# Reading a nanobody interface, edit by edit

Our target is the HPr-rel-A system PqqD family peptide chaperone from Hydrogenophaga.

Target sequence: MTLAPGDPFAWVCRRTQALYLRRWPDGGVVYDAADGSLSAISPVAAELIERLLDGRPADAESLARHLLQAPPEAEDVEGVRQHLAQFEHMGFIERVSA

Starting nanobody, numbered sequentially along the chain: EVQLVESGGGLVQPGGSLTLSCAASGFTFRRYDMAWYRQAPGKKRELVAGIYYIGYTNYADSVKGRFTISRDNAKNSVYLQMNSLRAEDTAVYYCAARNIWTFFYPPPDYWGQGTLVTVSS

Modelled complex:
Amino acid sequence: MTLAPGDPFAWVCRRTQALYLRRWPDGGVVYDAADGSLSAISPVAAELIERLLDGRPADAESLARHLLQAPPEAEDVEGVRQHLAQFEHMGFIERVSA
Amino acid sequence: EVQLVESGGGLVQPGGSLTLSCAASGFTFRRYDMAWYRQAPGKKRELVAGIYYIGYTNYADSVKGRFTISRDNAKNSVYLQMNSLRAEDTAVYYCAARNIWTFFYPPPDYWGQGTLVTVSS
């Protein structure tokens, strides 16, 4: 999969003081102080949200590069994009113009 | 068909070393988190070490500094180097795999049949 021309998104967490991540070897949990929810997530999801909890925007390609420590393939970027969409659905992060 | 095949188990004296190997097939190896679990008689299966898609590793407290997990994506293999073995490390060791693109926490998707490690004088 390739990104659409002229329409890249970045993602940002503006809720860094309301979301609490705890990680363990095979995953993590996010506590959302706004509603008291606990979400058990995979190691990849935990790494992605941990990176976004610094409050700095990032796009899917740069996050995939971070995850791989190498240039990503299109399917790696799509996997990251799907995770970002899920985090957005949960209200943890939001899109911004890159 | 997915297969995880462990090897390298055996009898070893306390203080000795073993290297466990797990050969994987039937899935895109680099897209899976890999782990070693162990189960001693009468005990629950426990995580020993994990190595994730992004290269991070984690270890149970009881094995830190003694065991090292590694992977070779070109050979579709994961390894557990076990040093300074103790009687308490006696267990069946299982290789396990979980797809990295599963968002919510799940149990591993696939398990090997296990390889026995016995640490005895």
């Amino acid at each position: 999969m390739t990104l659409a021309p002229g329409d890249p998104f970045a993602w940002v967490c503006r809720r860094t003081q309301a979301l609490y991540l705890r990680r363990w070897p095979d995953g993590g949990v996010v506590y959302d102080a706004a509603d008291g929810s606990l979400s058990a997530i995979s190691p990849v999801a935990a790494e992605l949200i941990e990176r976004l909890l610094d409050g700095r925007p990032a796009d899917a390609e740069s996050l995939a590069r971070h995850l791989l420590q190498a240039p990503p393939e299109a399917e790696d970027v799509e996997g990251v994009r799907q995770h970002l969409a899920q985090f957005e659905h949960m209200g943890f992060i939001e899109r911004v113009s890159a | 068909e997915v297969q995880l095949v462990e090897s390298g188990g055996g009898l070893v004296q306390p203080g000795g070393s073993l290297t466990l190997s797990c050969a994987a097939s039937g899935f895109t190896f680099r897209r899976y988190d890999m782990a070693w679990y162990r189960q001693a008689p009468g005990k629950k299966r426990e995580l020993v070490a994990g190595i994730y898609y992004i290269g991070y590793t984690n270890y149970a407290d009881s094995v830190k500094g003694r065991f090292t997990i590694s992977r070779d994506n070109a050979k579709n293999s994961v390894y557990l180097q076990m040093n300074s073995l103790r009687a308490e490390d006696t267990a069946v060791y299982y290789c396990a795999a979980r797809n990295i693109w599963t968002f919510f926490y799940p149990p591993p998707d696939y398990w090997g049949q296990g390889t026995l490690v016995t640490v005895s004088s």

Every structure and effect we discuss comes from computational prediction, with nothing measured.

## 1. Positions 54 and 101

We begin with I to E at position 54 and W to F at position 101. The binder's I54 touches target L67, while its W101 lies against target V44, D76, G79, V80 and H83.

This variant is predicted to impair binding, so the start remains our baseline, the best design so far. E54 finds no steady partner, and F101 misses V80. Either loss of nonpolar contact could matter.

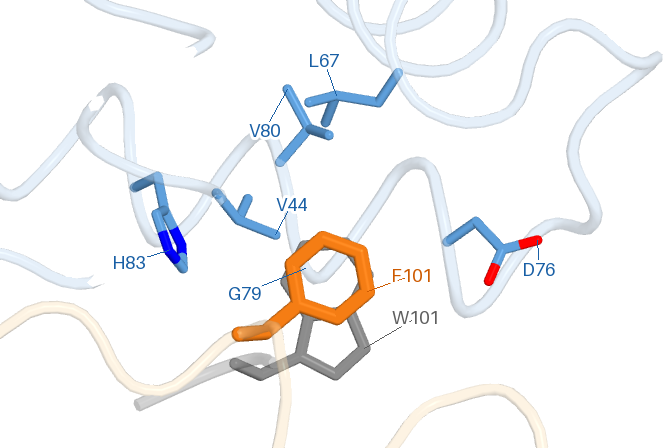
W to F at position 101, old side chain gray and new orange, with target V44, V80, H83 and neighbours in blue. Throughout, dashed lines are the polar contacts of just the one model drawn; the text goes by what most predictions agree on, which may be fewer bonds.

## 2. Position 103

Now take F to V at position 103. This CDR3 ring nestles among target I41, A45, H83, Q86, F87 and M90, while its backbone hydrogen-bonds to S42.

The variant is less likely to bind, by the model. Valine keeps only Q86, probably because it is too short for this largely hydrophobic pocket.

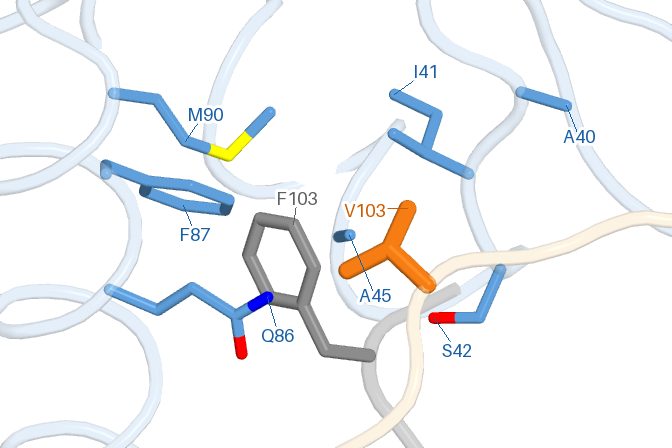
F to V at position 103, with target I41, F87 and M90.

## 3. Positions 58, 102 and 103

Next come N to E at position 58, T to K at position 102 and F to L at position 103. N58 touches target P25, T102's backbone bonds to target S42, and F103 fills its pocket.

Together they are predicted to diminish binding. No reliable pose emerges, so we have no contacts to explain why.

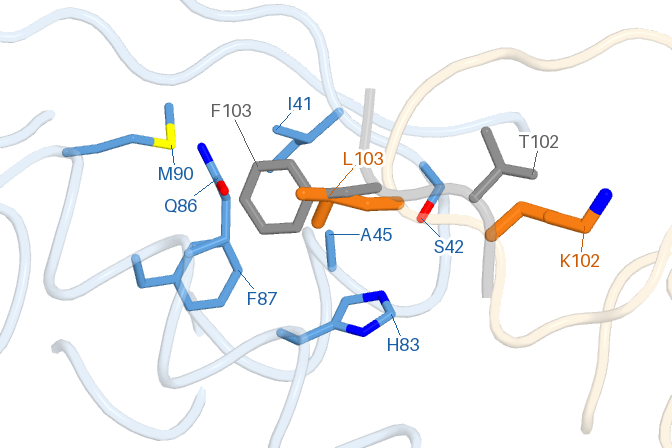
F to L at position 103 and T to K at position 102, with target S42 and F87.

## 4. Positions 31, 53 and 101

Consider R to N at position 31, Y to M at position 53 and W to N at position 101. R31 forms salt bridges with target E73, E75 and D76, Y53 meets target L67 and L68, and W101 covers the patch around target V80.

By the model, binding becomes less likely. The placement is uncertain, though lost charge pairing and lost packing are both plausible causes.

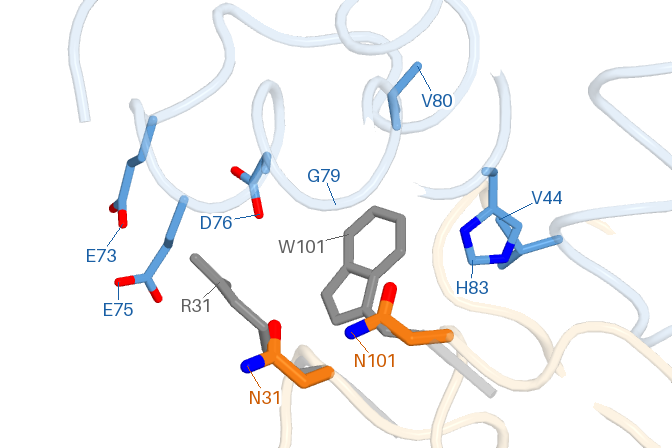
W to N at position 101 and R to N at position 31, overlaid on the baseline pose with target E73, D76 and V80.

## 5. Position 58

What about N to G at position 58, where asparagine rests against target P25?

This edit is predicted to improve binding and enters the baseline. Glycine only grazes P25. Perhaps it relieves crowding or frees the backbone, but the contacts don't say.

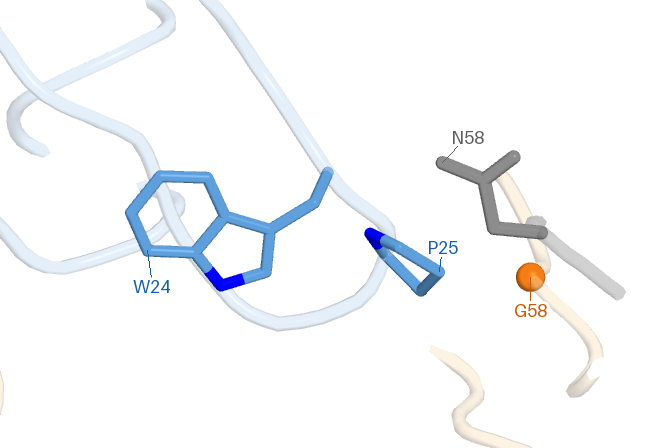
N to G at position 58, with target W24 and P25.

## 6. Position 101

Here we have W to S at position 101. The tryptophan covers its earlier patch, now including target L67.

The variant is far less likely to bind, by the model, and has no dependable pose. This single edit suggests that the broad indole ring is an anchor a small polar group cannot replace.

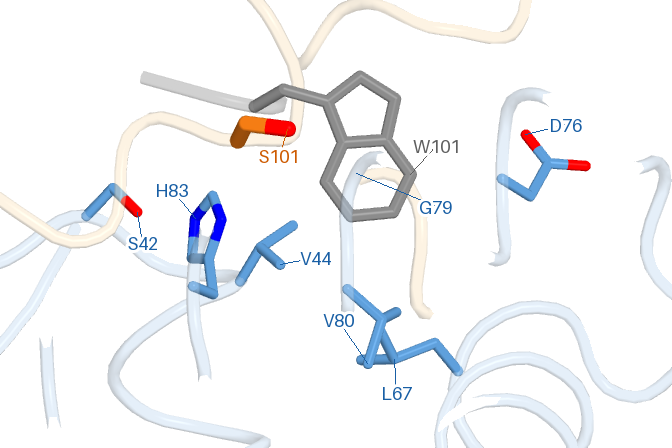
W to S at position 101, overlaid on the baseline pose with target V44, L67 and V80.

## 7. Position 53

In CDR2, Y to I at position 53 replaces a ring lying against target V44, L67 and L68.

The change is predicted to boost binding, and we carry it forward. Yet isoleucine merely brushes V44 and L68. A compact hydrophobic group may simply fit more easily.

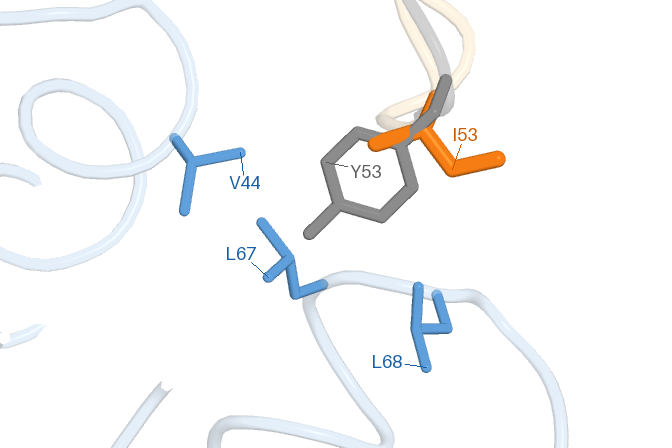
Y to I at position 53, with target V44, L67 and L68.

## 8. Position 103

We return to the ring beside target I41, F87 and M90, with F to S at position 103.

Binding is less likely, by the model. Serine retains a backbone bond to target S42 but none of the packing, suggesting that the pocket needs nonpolar bulk.

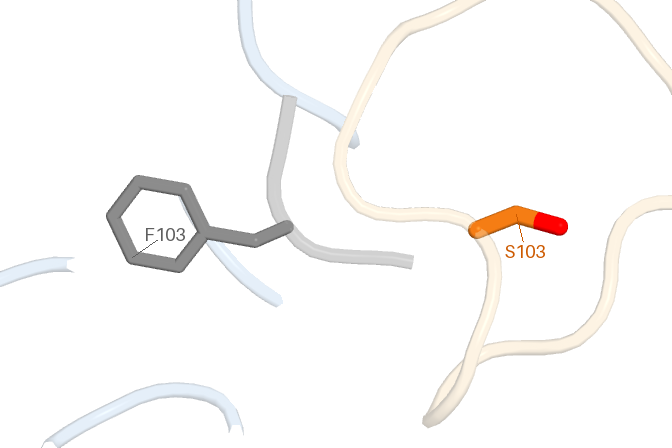
F to S at position 103, with the old binder overlaid on the new pose.

## 9. Positions 53, 103 and 104

This variant combines I to Y at position 53, F to N at position 103 and F to W at position 104. I53 skims target V44 and L68, F103 occupies its pocket, and F104 touches target Q86 and M90.

The combination is predicted to impair binding severely. Without a trustworthy pose we can only suspect polar N103, and the other edits may contribute.

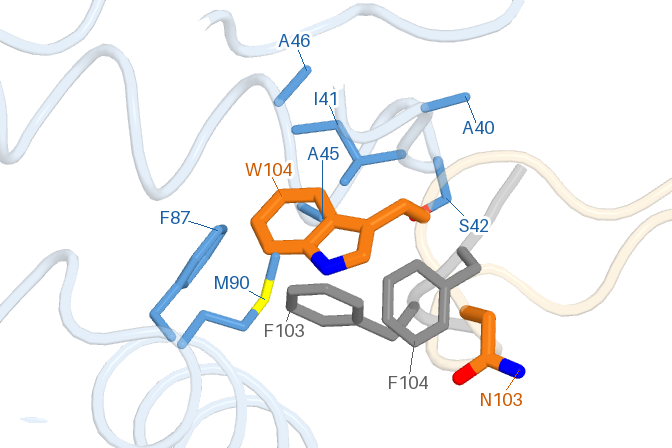
F to N at position 103 and F to W at position 104, overlaid on the baseline pose with target I41, F87 and M90.

## 10. Positions 54, 56 and 102

Now try I to L at position 54, Y to V at position 56 and T to R at position 102. I54 contacts target E47 and L67, Y56 meets target P25, and T102's backbone bonds to target S42.

This variant is more likely to bind, by the model, and becomes the baseline. L54 touches E47 and Q69, while V56 and R102 preserve the old contacts. Binder I53 settles against target P43 and V44, which may help, though no single edit can take credit.

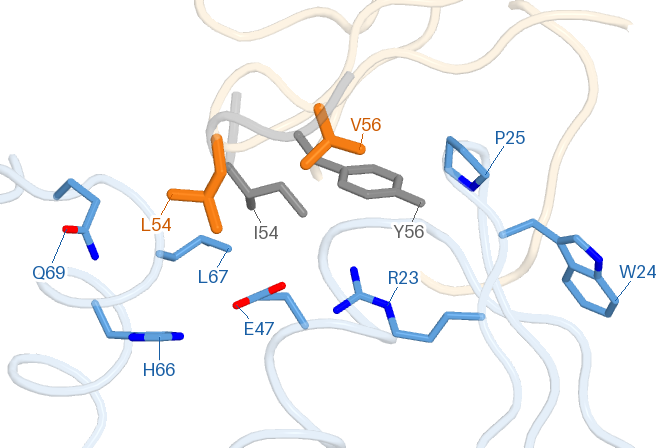
I to L at position 54 and Y to V at position 56, with target P25, E47 and Q69.

## 11. Positions 58 and 105

Next are G to R at position 58 and Y to E at position 105. G58 hardly reaches target P25. Y105 lies against target D26, A40 and I41, hydrogen-bonding to D26 and, backbone to backbone, to A40.

The pair is predicted to diminish binding sharply. R58 packs against target W24 and P25 but approaches R23, while E105 sits near D26. Both put like charges together, so repulsion is a likely cause.

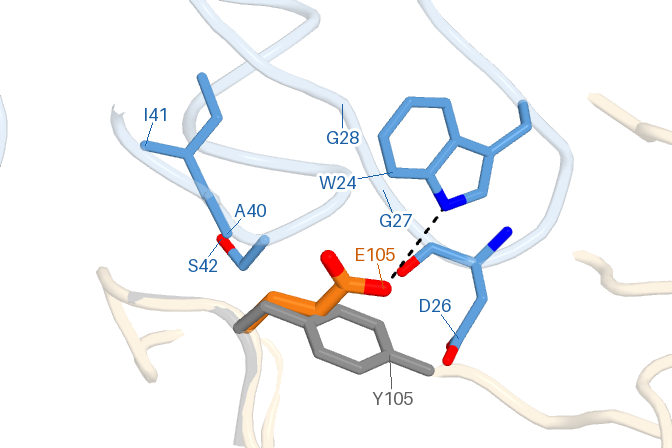
Y to E at position 105, with target D26, A40 and I41.

## 12. Position 53

With I to T at position 53, we alter the side chain now resting on target P43 and V44.

The edit is predicted to impair binding. Threonine makes only glancing contact with target V44 and L67, and is probably too small and polar for this surface.

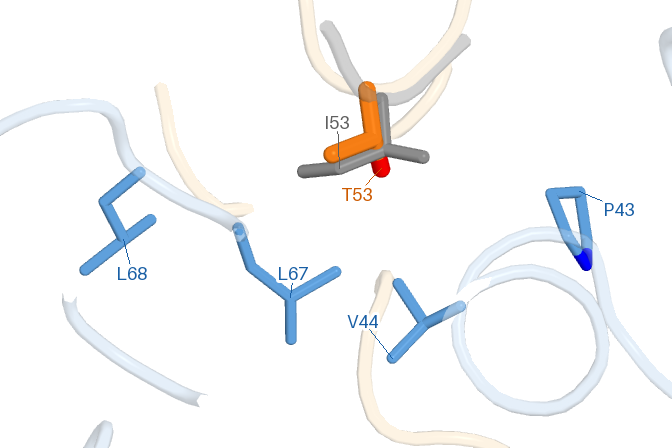
I to T at position 53, with target P43, V44 and L67.

## 13. Position 52

Next door, Y to M at position 52 replaces a ring spanning target P25, D26 and P43.

By the model, this variant is much less likely to bind. Methionine holds only P43. Aromatic rings stack well against prolines, and a flexible chain apparently cannot bridge these two.

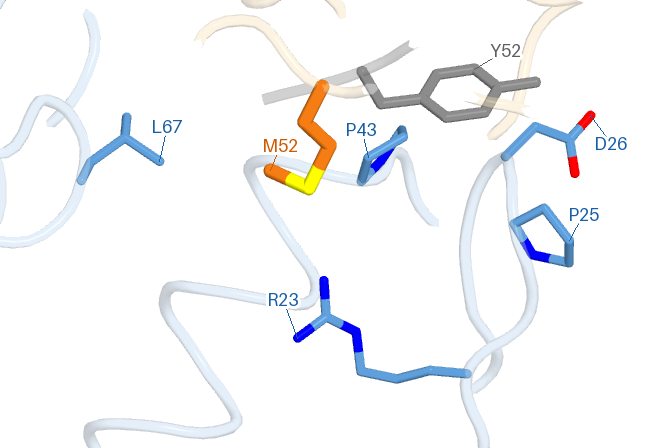
Y to M at position 52, with target P25, D26 and P43.

## 14. Positions 98, 100 and 105

Take R to F at position 98, I to P at position 100 and Y to S at position 105. On the target, R98 bonds to D26's backbone and touches P43, I100 meets V44, and Y105 engages D26, A40 and I41.

Predicted binding is about unchanged, and the baseline stays. F98 and P100 lack steady contacts, while S105 keeps A40 and I41. The pose shifts, and new contacts with target P25 and L68 may compensate.

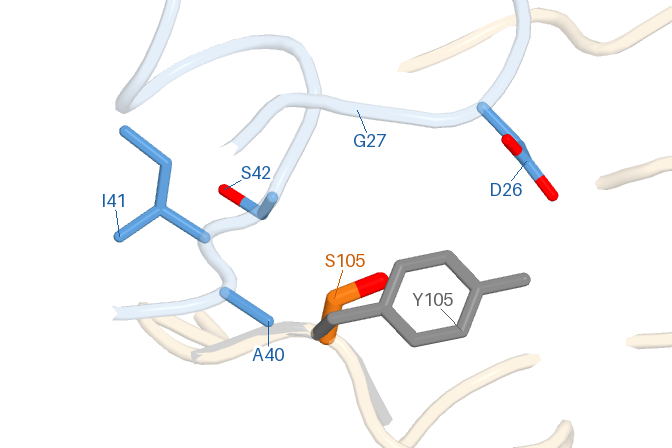
Y to S at position 105, with target D26, A40 and I41.

## 15. Positions 56 and 106

Here V to Y at position 56 accompanies P to S at position 106. V56 touches target P25, and P106 has no steady partner.

These edits are predicted to improve binding, and both join the baseline. The restored Y56 hydrogen-bonds to target E47, while S106 makes no lasting contact. The gain could come from that bond, a more flexible CDR3, or both.

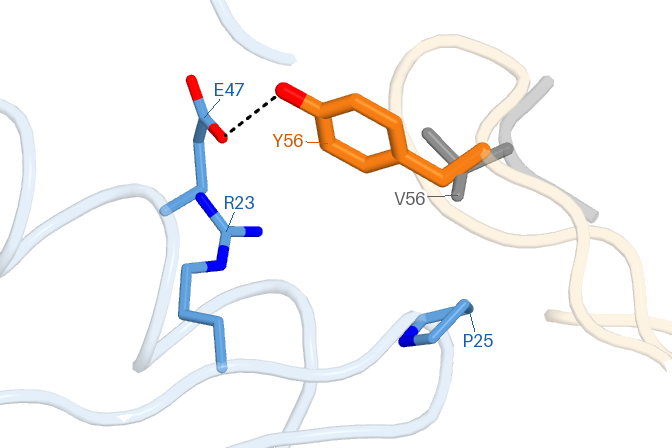
V to Y at position 56, with target R23, P25 and E47.

## 16. Position 30

Over in CDR1, we have R to H at position 30. The arginine forms salt bridges with target E73 and D76.

The variant is about as likely to bind, by the model, so we keep the baseline. Histidine makes no stable contact, but binder R31 may serve this acidic patch well enough.

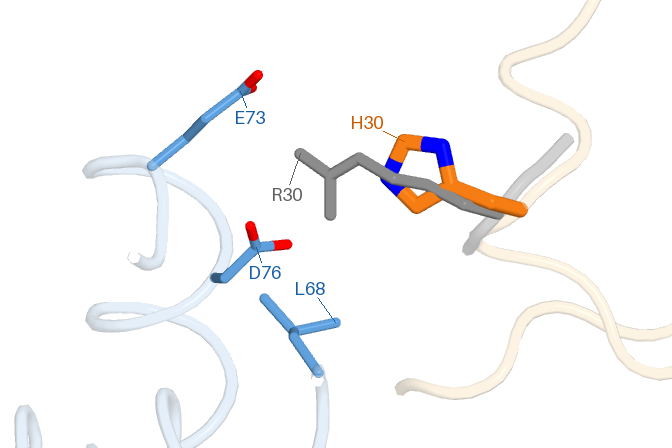
R to H at position 30, with target E73 and D76.

## 17. Position 100

What happens with I to K at position 100, where isoleucine leans on target V44?

It is predicted to diminish binding, although lysine still reaches V44. Proline was tolerated alongside other edits, so the cost may lie in placing a charge beside a hydrophobic surface.

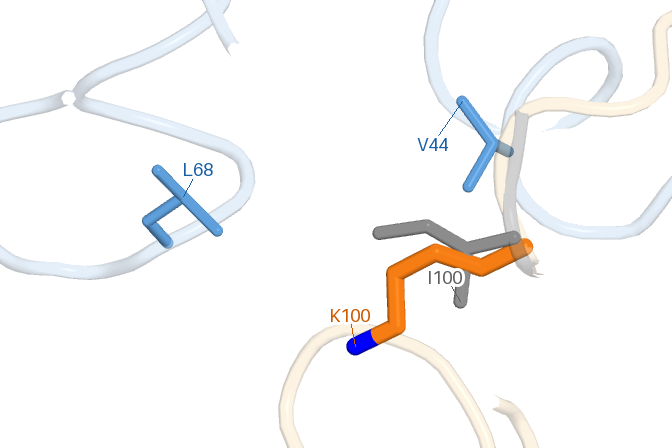
I to K at position 100, with target V44 and L68.

## 18. Positions 52 and 98

Now pair Y to G at position 52 with R to K at position 98. Y52 spans target P25, D26 and P43, while R98 only brushes the latter two.

Binding becomes far less likely, by the model. K98 bonds to D26's backbone, but G52 has no steady contact, and binder I53 loses target P43 and V44. Given the methionine variant, the missing ring is our main suspect.

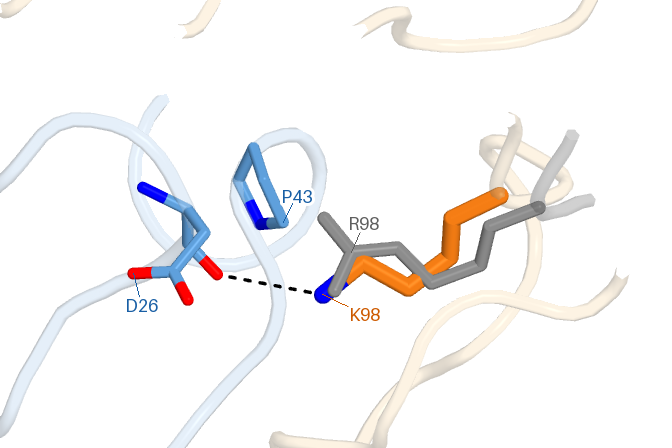
R to K at position 98, with target D26 and P43.

## 19. Positions 33 and 52

Consider D to E at position 33 with Y to K at position 52. D33 grazes target P43, and Y52 bridges target P25, D26 and P43.

This pair is predicted to impair binding greatly. Both new residues touch P43, but K52 lies near target R23, so repulsion probably compounds the loss of the ring.

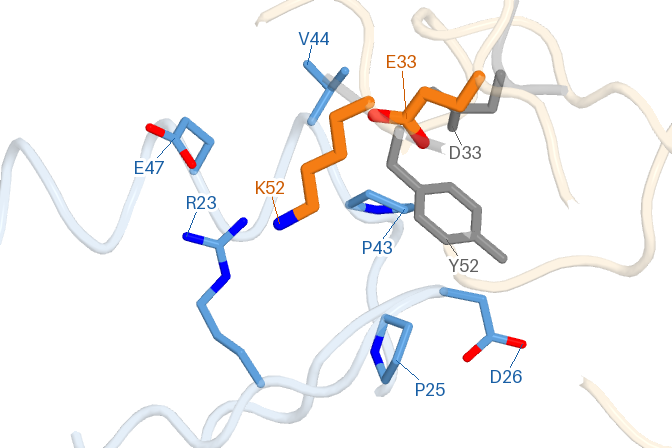
Y to K at position 52 and D to E at position 33, with target R23, P25 and P43.

## What this target wants

The best design overall is variant 15, far more likely to bind than the start, by the model. It carries Y to I at position 53, I to L at position 54, N to G at position 58, T to R at position 102 and P to S at position 106.

Final sequence: EVQLVESGGGLVQPGGSLTLSCAASGFTFRRYDMAWYRQAPGKKRELVAGIYILGYTGYADSVKGRFTISRDNAKNSVYLQMNSLRAEDTAVYYCAARNIWRFFYSPPDYWGQGTLVTVSS

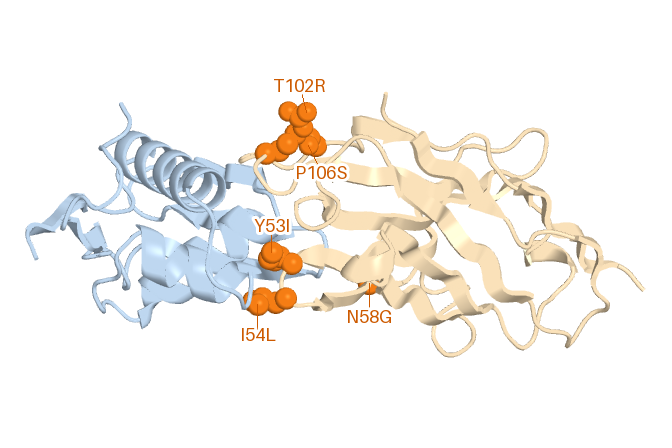
The final complex, target pale blue and binder pale orange, with side chains that differ from the start as orange spheres.

The predictions favor three aromatic anchors on the binder: Y52 across target P25 and P43, W101 against the helical surface around target V44 and V80, and F103 among target I41, F87 and M90, with its backbone bonded to S42.

Around them, they favor compact, hydrophobic isoleucine at position 53 and glycine at 58. L54, Y56, R102 and S106 have support only from combined edits. Binder R30 and R31 complement the target's acidic patch, though R30 appears replaceable.

They argue against shrinking the anchors, putting a polar group at position 53 or placing lysine at 100. Combined edits also suggest keeping positive charge away from target R23 and negative charge away from target D26.